# Side-chain replacements in a minibinder against RloB

The site on RloB, a protein from Pseudomonadota, posed a problem of mixed chemistry. A binder had to cover a helical face rich in small side chains while accommodating nearby aromatic rings, leucines and acidic groups that are costly to remove from water.

Target sequence: MGSEDLFHQRRASSHRKLDRKKAKRDAYARVLIVCEGEKTEPNYLRELIDHLKLNSANVEVDGRCGSSPDSIWSYAKRCYQEEVKKGDAYDQVYCVFDRDSHTRYDATVAAIHSTKPKDRYYVITSVPCFEYWLLLHYEFSTRPYNRTERSSPCDCIIEELKGKGYLPDYSKGDRGVFAQIMGQTNRAIANSKRALRHAEKADTDNPTTLMHNLVEYLQNLK

Starting 64-residue minibinder: IRFTFEELLGQAQESMRRGDQWTLRILVRIARLYRRETGSPELQRNYAELDAEAQRVLARLRAQ

Backbone model:
Amino acid sequence: MGSEDLFHQRRASSHRKLDRKKAKRDAYARVLIVCEGEKTEPNYLRELIDHLKLNSANVEVDGRCGSSPDSIWSYAKRCYQEEVKKGDAYDQVYCVFDRDSHTRYDATVAAIHSTKPKDRYYVITSVPCFEYWLLLHYEFSTRPYNRTERSSPCDCIIEELKGKGYLPDYSKGDRGVFAQIMGQTNRAIANSKRALRHAEKADTDNPTTLMHNLVEYLQNLK
Amino acid sequence: IRFTFEELLGQAQESMRRGDQWTLRILVRIARLYRRETGSPELQRNYAELDAEAQRVLARLRAQ
Repeated sequence: MGSEDLFHQRRASSHRKLDRKKAKRDAYARVLIVCEGEKTEPNYLRELIDHLKLNSANVEVDGRCGSSPDSIWSYAKRCYQEEVKKGDAYDQVYCVFDRDSHTRYDATVAAIHSTKPKDRYYVITSVPCFEYWLLLHYEFSTRPYNRTERSSPCDCIIEELKGKGYLPDYSKGDRGVFAQIMGQTNRAIANSKRALRHAEKADTDNPTTLMHNLVEYLQNLK
Repeated sequence: IRFTFEELLGQAQESMRRGDQWTLRILVRIARLYRRETGSPELQRNYAELDAEAQRVLARLRAQ
């Protein structure tokens, strides 16, 4: 465990009310974002972070989990504990993954939620996949995505993005996706929140994304 | 990743207190899986009771 007095002093000494809308109060926050996807989510998030002019030493994106034998839960915990041993724990750890990439999705979500210390680990999932977040930049949709004879649920979204002309040249792992869609980020946030409310009433998680929680958090850091 | 019944119950009770429908639904799905997997009649009853209480809470929260 890092120095709790140091972290409490940093947070307690923040003059939140004097200049909060500039997000200076969170400038020292150490945030880890672990993506199970190796390229797609990390590329988007690094470009977003660069656009927001956040310090990459404080807001770290890690895409190496997908090339590790560890689950995203185990990987995130190891990264956290390594920093605890150095005396400087992350203030927040975000675990970013898709439902379609997991055979044990429910257990992984529950494990992350129950990880100590409390209120440190966060789940950022997309159902079926990250590309649903991309679709929400262009339209609001709650139609479920199910496997077809020839396509996974995620393939169906990718085909829709391309076929409607939203991202006609899209390929997983592309760079520059953020730049193409960034003007619609707040629309995606609103659509994502609306879709989540719809899913709750319909007692389903298909489709949903929690990316708005991470994106809004990053927007408010600075 | 495996939870004891006590761990799952504790998480479910916390979700109920917070009104966290999303997490509670996930925990119910886990409880249903464990109920199908176990050969213990006692654990089967325990998971069924958890599910039943969670469904009552979910119905209440959705009605709000």

All structures and shifts in binding came from computation, and none from experiment. Each mutant was made from, and compared with, the incumbent, the best design at that point. Replaced residues always belonged to the binder, and their contact partners to RloB.

## 1. Ser15 to Gln and Trp22 to Tyr

Ser15, in helix 1, had no stable contact, while Trp22, in helix 2, grazed target Leu196, Glu200, Asp205 and Thr208. Predicted affinity increased, and both replacements were carried forward. Tyr22 hydrogen-bonded to target Tyr105 and Thr125 and packed against Thr208 and Leu210, whereas Gln15 only brushed His113. The smaller ring probably fitted better, although neither replacement was tested alone.

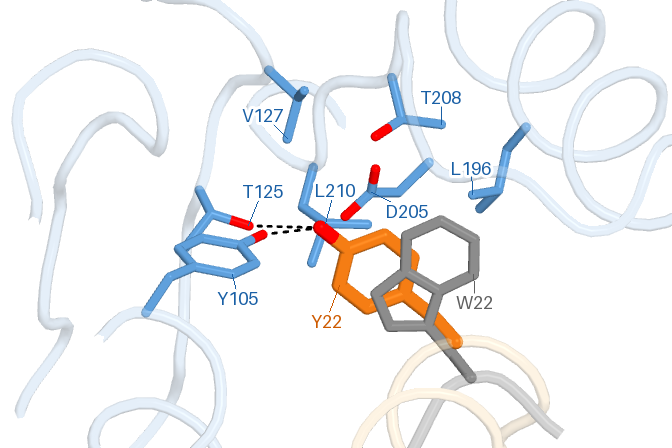
Trp22 to Tyr is shown near target Tyr105, Thr125 and Leu210, with the old side chain gray, the new one orange and target residues blue. Dashes in these pictures mark polar contacts in a single prediction; the discussion ignores those that don't recur across predictions.

## 2. Gln15 to Met and Arg25 to His

Gln15 had brushed target His113. Arg25, in helix 2, had lain against Glu200, hydrogen-bonded to its backbone and formed a salt bridge with Asp203. The mutant showed a large predicted loss. Met15 found no lasting partner, and His25 packed against and hydrogen-bonded to Asp203 alone. A shorter, mostly neutral histidine probably could not span both acidic residues.

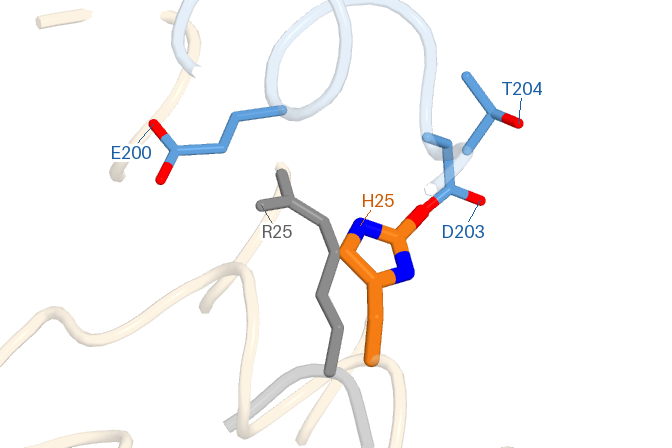
Arg25 to His is shown with target Glu200, Asp203 and Thr204.

## 3. Glu14 to Leu and Ile26 to Leu

Glu14, in helix 1, had formed a salt bridge with target Lys118, and Ile26, in helix 2, had rested on Asp106 and Val109. Predicted affinity decreased sharply. No reliable binding pose emerged, so contacts could not explain the result. Moving the branch point at position 26 may have spoiled a close fit.

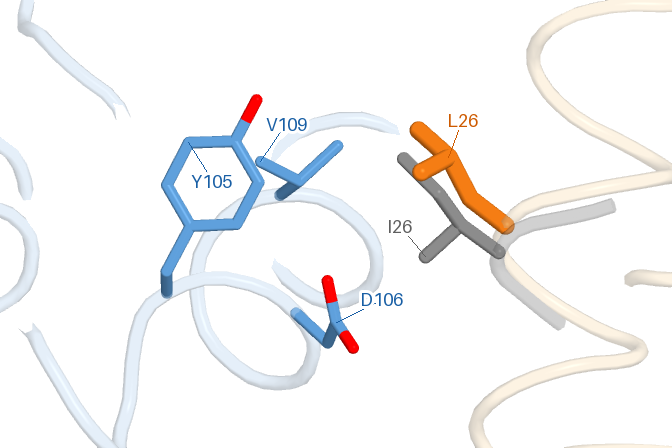
Ile26 to Leu appears beside target Tyr105, Asp106 and Val109.

## 4. Glu14 to Asp and Gln15 to Thr

In the incumbent, Glu14 paired with target Lys118 and Gln15 lightly touched His113. Predicted affinity was essentially unchanged, and the incumbent stayed. Neither shorter residue held a contact, and binder Arg18 lost its salt bridge to target Asp119. These helix 1 ion pairs apparently contributed little, as is common where water competes for the charges.

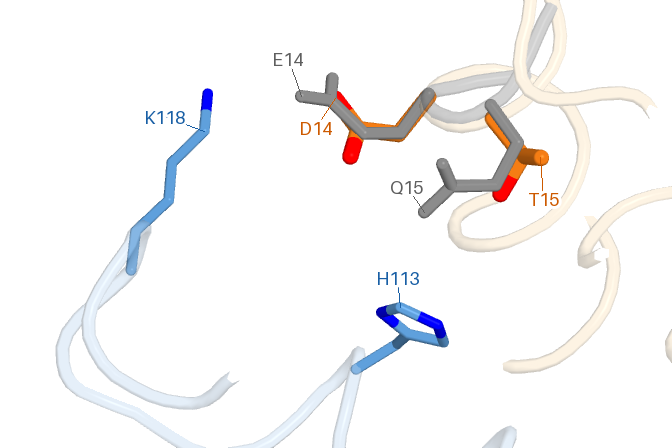
Glu14 to Asp and Gln15 to Thr are drawn with target His113 and Lys118.

## 5. Asp20 to Leu and Tyr22 to Phe

Loop residue Asp20 had grazed target His113, while Tyr22 had hydrogen-bonded to Tyr105 and Thr125 and packed against Thr208 and Leu210. A large predicted loss followed, and the binder could not be placed with confidence. A rigid ring without its hydroxyl may have suited those polar partners poorly, or the loop may have needed its aspartate.

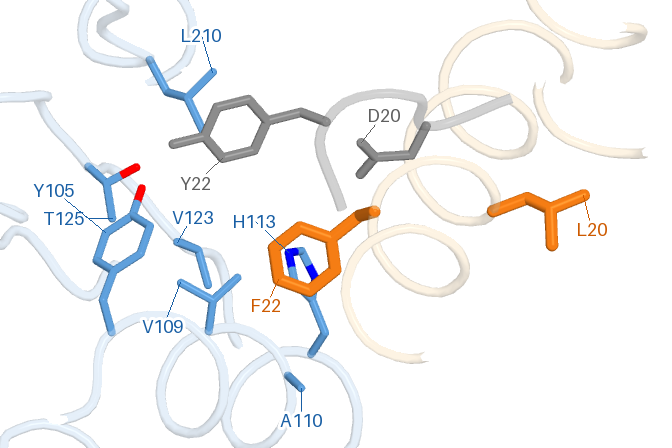
Tyr22 to Phe and Asp20 to Leu are overlaid on the incumbent's pose near target Tyr105, His113 and Thr125.

## 6. Gln15 to Ala and Leu27 to Glu

Both original residues made marginal contacts, Gln15 with target His113 and Leu27, in helix 2, with Ala110. Predicted affinity decreased greatly. Ala15 had no steady partner, and Glu27 still skimmed Ala110. Elsewhere, binder Ile1 lost target Trp73 and the helix 1 salt bridges broke, although binder Phe3, Gln11 and Arg62 gained contacts. A charge at position 27 may have disturbed the binder's own packing.

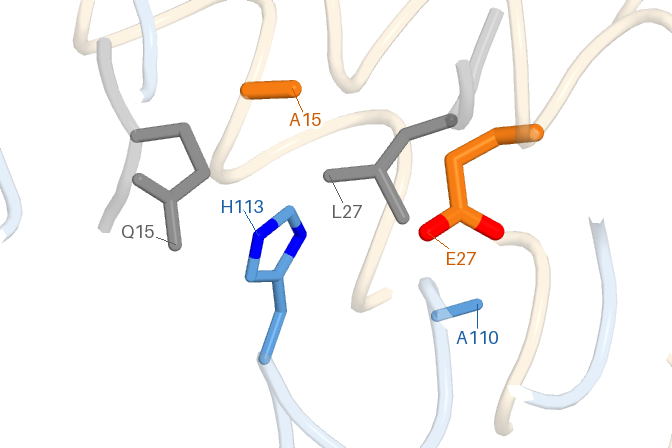
Leu27 to Glu and Gln15 to Ala are shown with target Ala110 and His113.

## 7. Gln21 to Met and Thr23 to Asp

Early in helix 2, Gln21 had leaned on target Glu200, and Thr23 had packed against and hydrogen-bonded to His113. The result was a large predicted loss, with no dependable pose. Partly burying a carboxylate at position 23 was a plausible cost, but its effect could not be separated from that of Met21.

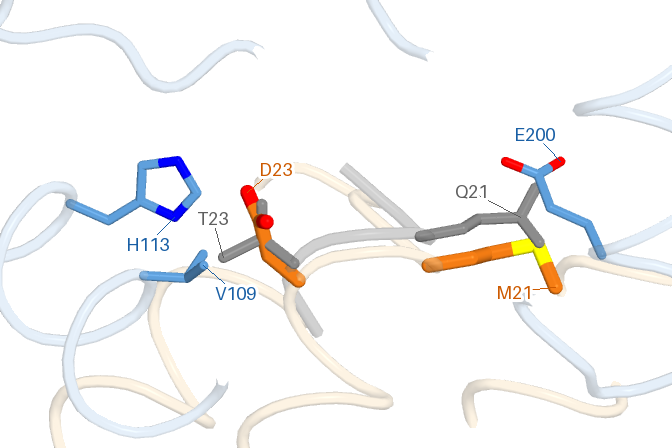
Thr23 to Asp and Gln21 to Met appear with target Val109, His113 and Glu200.

## 8. Tyr22 to Gln and Arg62 to Gly

Tyr22 had engaged target Tyr105, Thr125, Thr208 and Leu210, and Arg62, in helix 3, had lain across Glu200 and Lys201. Predicted affinity fell steeply. Gln22 shifted to Leu196, Glu200 and Asp205 and hydrogen-bonded to the Thr204 backbone, while Gly62 made no stable contact. Lost packing at either position could have contributed, as could glycine's tendency to loosen helices.

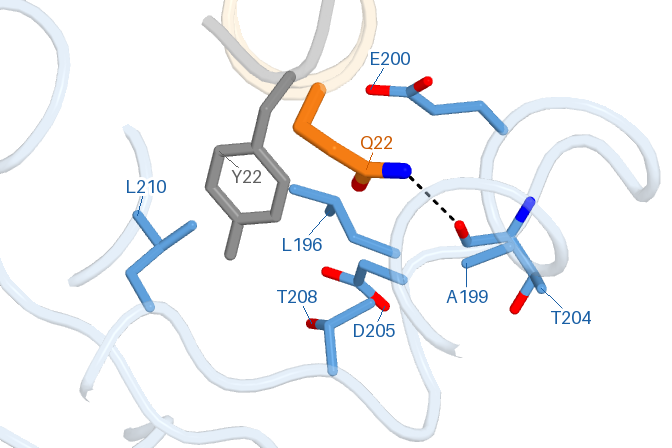
Tyr22 to Gln is shown among target Leu196, Glu200, Thr204, Asp205 and Leu210.

## 9. Asp20 to Thr and Arg25 to Thr

Asp20 had just reached target His113, whereas Arg25 had spanned Glu200 and Asp203. This mutant suffered a large predicted loss, and its pose was uncertain. Threonine offered neither the reach nor the charge of arginine, a likely handicap, although the loop replacement may also have mattered.

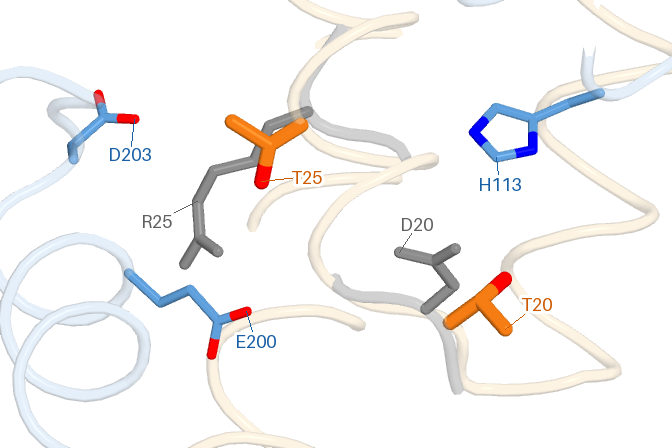
Arg25 to Thr and Asp20 to Thr are drawn with target His113, Glu200 and Asp203.

## 10. Ile1 to His and Arg25 to Tyr

At the binder's N terminus, Ile1 had packed against target Trp73, Ala107 and Ala111, while Arg25 had held Glu200 and Asp203. Predicted affinity decreased markedly, and no trustworthy pose was found. Histidine was probably too polar for the first patch, and tyrosine could not supply a salt bridge at the second.

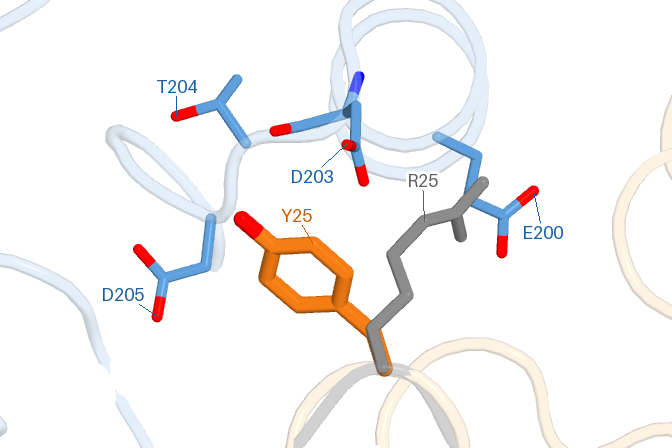
Arg25 to Tyr is superimposed on the incumbent's pose beside target Glu200, Asp203 and Asp205.

## 11. Ile1 to Phe and Arg62 to His

Ile1 had covered target Trp73, Ala107 and Ala111, and Arg62 had rested on Glu200 and Lys201. The predicted loss was large. Phe1 kept Trp73 and Ala111 but missed Ala107, and His62 retained only Lys201. Flat rings may have followed these surfaces less closely than the original side chains did.

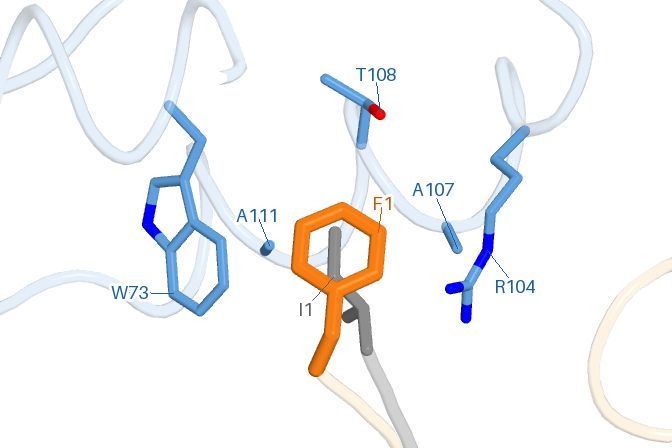
Ile1 to Phe appears against target Trp73, Ala107 and Ala111.

## 12. Gln11 to Met and Thr23 to Ile

Gln11, in helix 1, had touched target Ser114, and Thr23 had met His113 through packing and a hydrogen bond. The mutant gave a predicted gain and became the incumbent, carrying both replacements forward. Met11 and Ile23 packed against the same partners, without that hydrogen bond, and binder Phe3 gained contact with target Ala107. Nonpolar packing at either or both positions probably outweighed the lost bond.

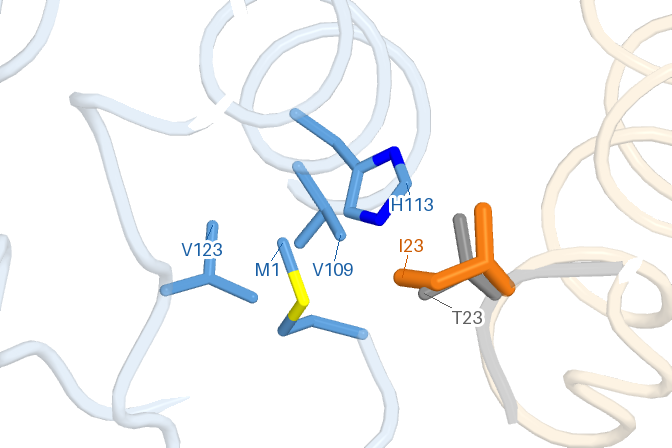
Thr23 to Ile is shown with target Val109, His113 and Val123.

## 13. Ile1 to Asp and Asp20 to Thr

Ile1 now sat against target Trp73, Ala107, Thr108 and Ala111, and Asp20 still grazed His113. Predicted affinity dropped sharply, leaving no reliable pose. A carboxylate was probably ill suited to the largely nonpolar patch around Trp73, though Thr20 could have shared responsibility.

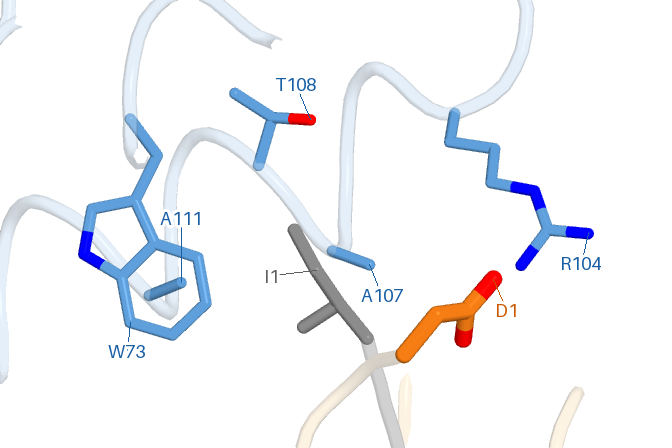
Ile1 to Asp is laid onto the incumbent's pose near target Trp73, Ala107, Thr108 and Ala111.

## 14. Gln21 to Met and Ile23 to Asp

Gln21 had packed against and hydrogen-bonded to target Glu200, and Ile23 had rested on His113. A large predicted loss resulted. Met21 kept only the packing, Asp23 added a hydrogen bond to His113, and binder Arg25 and Arg62 gained contacts with target Asp203, including a salt bridge from Arg62. The added contacts did not explain the loss. As in mutant 7, stripping water from Asp23 may have been costly.

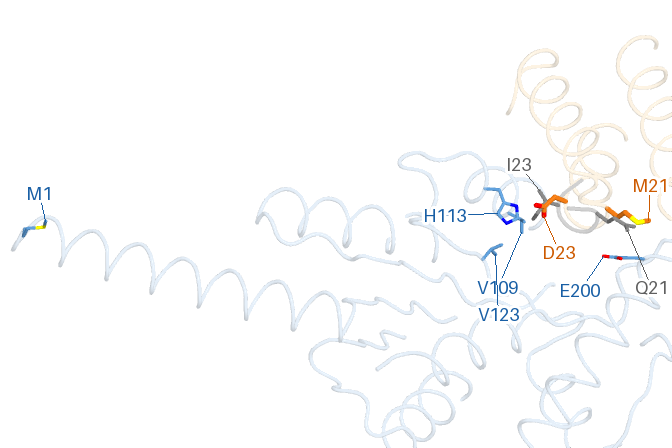
Ile23 to Asp and Gln21 to Met are drawn with target Val109, His113, Val123 and Glu200.

## 15. Ile1 to Tyr and Tyr22 to Asn

Ile1 had covered the target's Trp73 patch, while Tyr22 had hydrogen-bonded to Tyr105 and Thr125 and lain against Leu196 and Leu210. Predicted affinity decreased greatly. Tyr1 merely brushed Ala107, and Asn22 skimmed Leu196, Glu200 and Thr204. Binder Arg25 left Glu200 and, like Arg62, gained contact with target Asp203. Weaker packing at both replaced positions was the likely cause.

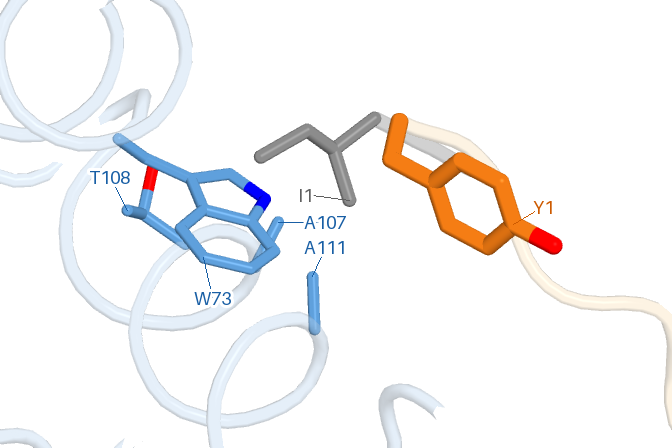
Ile1 to Tyr appears beside target Trp73, Ala107, Thr108 and Ala111.

## 16. Phe3 to Leu and Arg25 to Glu

Phe3, in the N-terminal loop, had lain over target Ala107, Ala110 and Ala111, and Arg25 had engaged Glu200 and Asp203. The pair produced a large predicted loss, and the binder's placement was uncertain. Glu25 probably repelled the acidic residues, while leucine may have covered the alanines less fully.

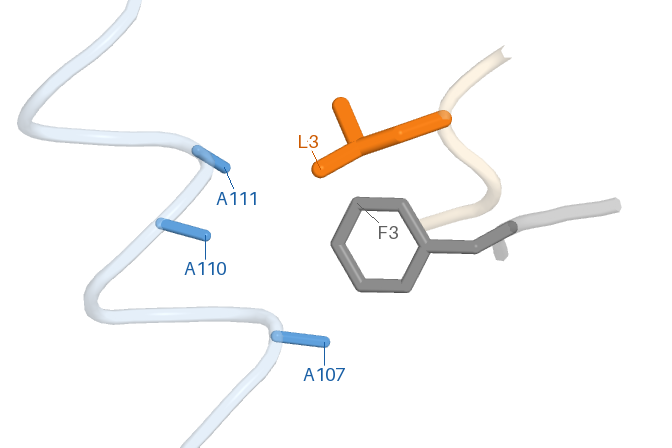
Phe3 to Leu is shown with target Ala107, Ala110 and Ala111.

## 17. Gln21 to Pro and Tyr22 to Met

Gln21 had hydrogen-bonded to target Glu200, and Tyr22 had contacted Tyr105, Thr125, Leu196 and Leu210. Predicted affinity held about level, and the incumbent was retained. Pro21 packed against Glu200 and Met22 against Leu210, neither making hydrogen bonds, and binder Arg25 lost its bond to the Glu200 backbone. Those bonds thus seemed dispensable here, perhaps because flexible methionine adapted to the site and proline suited the first turn of a helix.

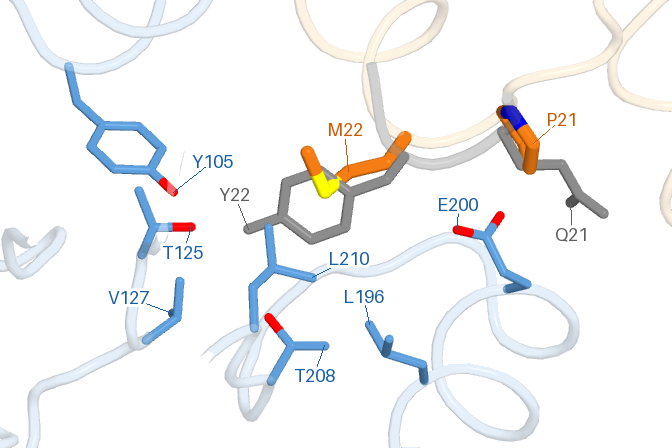
Tyr22 to Met and Gln21 to Pro are drawn with target Tyr105, Thr125, Glu200 and Leu210.

## The final design and what the predictions favored

Mutant 12 was the best design, with a large predicted gain over the start. It combined Gln11 to Met, Ser15 to Gln, Trp22 to Tyr and Thr23 to Ile.

Final sequence: IRFTFEELLGMAQEQMRRGDQYILRILVRIARLYRRETGSPELQRNYAELDAEAQRVLARLRAQ

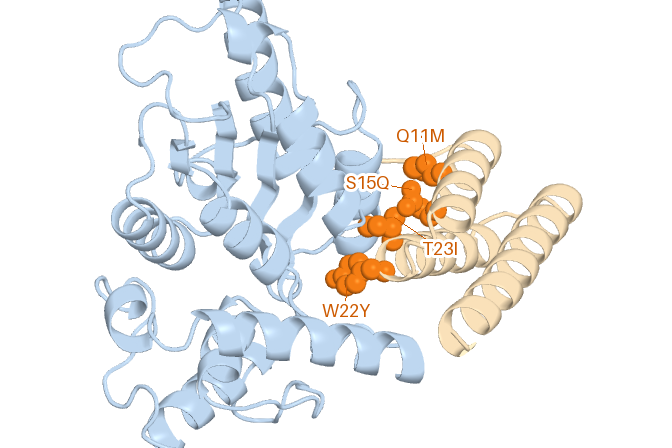
The final complex is shown with RloB pale blue, the binder pale orange and side chains that differ from the start as orange spheres.

Helix 2 and the N-terminal loop carried most of the modelled interface, although paired replacements left each position's preference an inference. The predictions favored binder Ile1 and Phe3 over the target's Trp73 and alanine patch, and nonpolar Met11 and Ile23 against target Ser114 and His113. At binder position 22 they favored a side chain that packed against target Leu210, either tyrosine with its hydrogen bonds or methionine alongside Pro21.

For the target's acidic residues, the predictions favored a long, positive side chain at binder position 25, reaching Glu200 and Asp203, with binder Arg62 packed nearby. Binder Ile26 rested on target Asp106 and Val109. Binder Ile30 also covered Asp106, and Arg29 paired with target Asp106 and Asp205 despite lying near Arg99, but these two positions were never varied.

The predictions disfavored mutants with acidic residues at binder positions 1, 23, 25 or 27, rings at position 1, amides at position 22, or replacements of Asp20, Arg25 or Arg62. Overall, they favored close nonpolar packing and a well-placed arginine over additional polar contacts.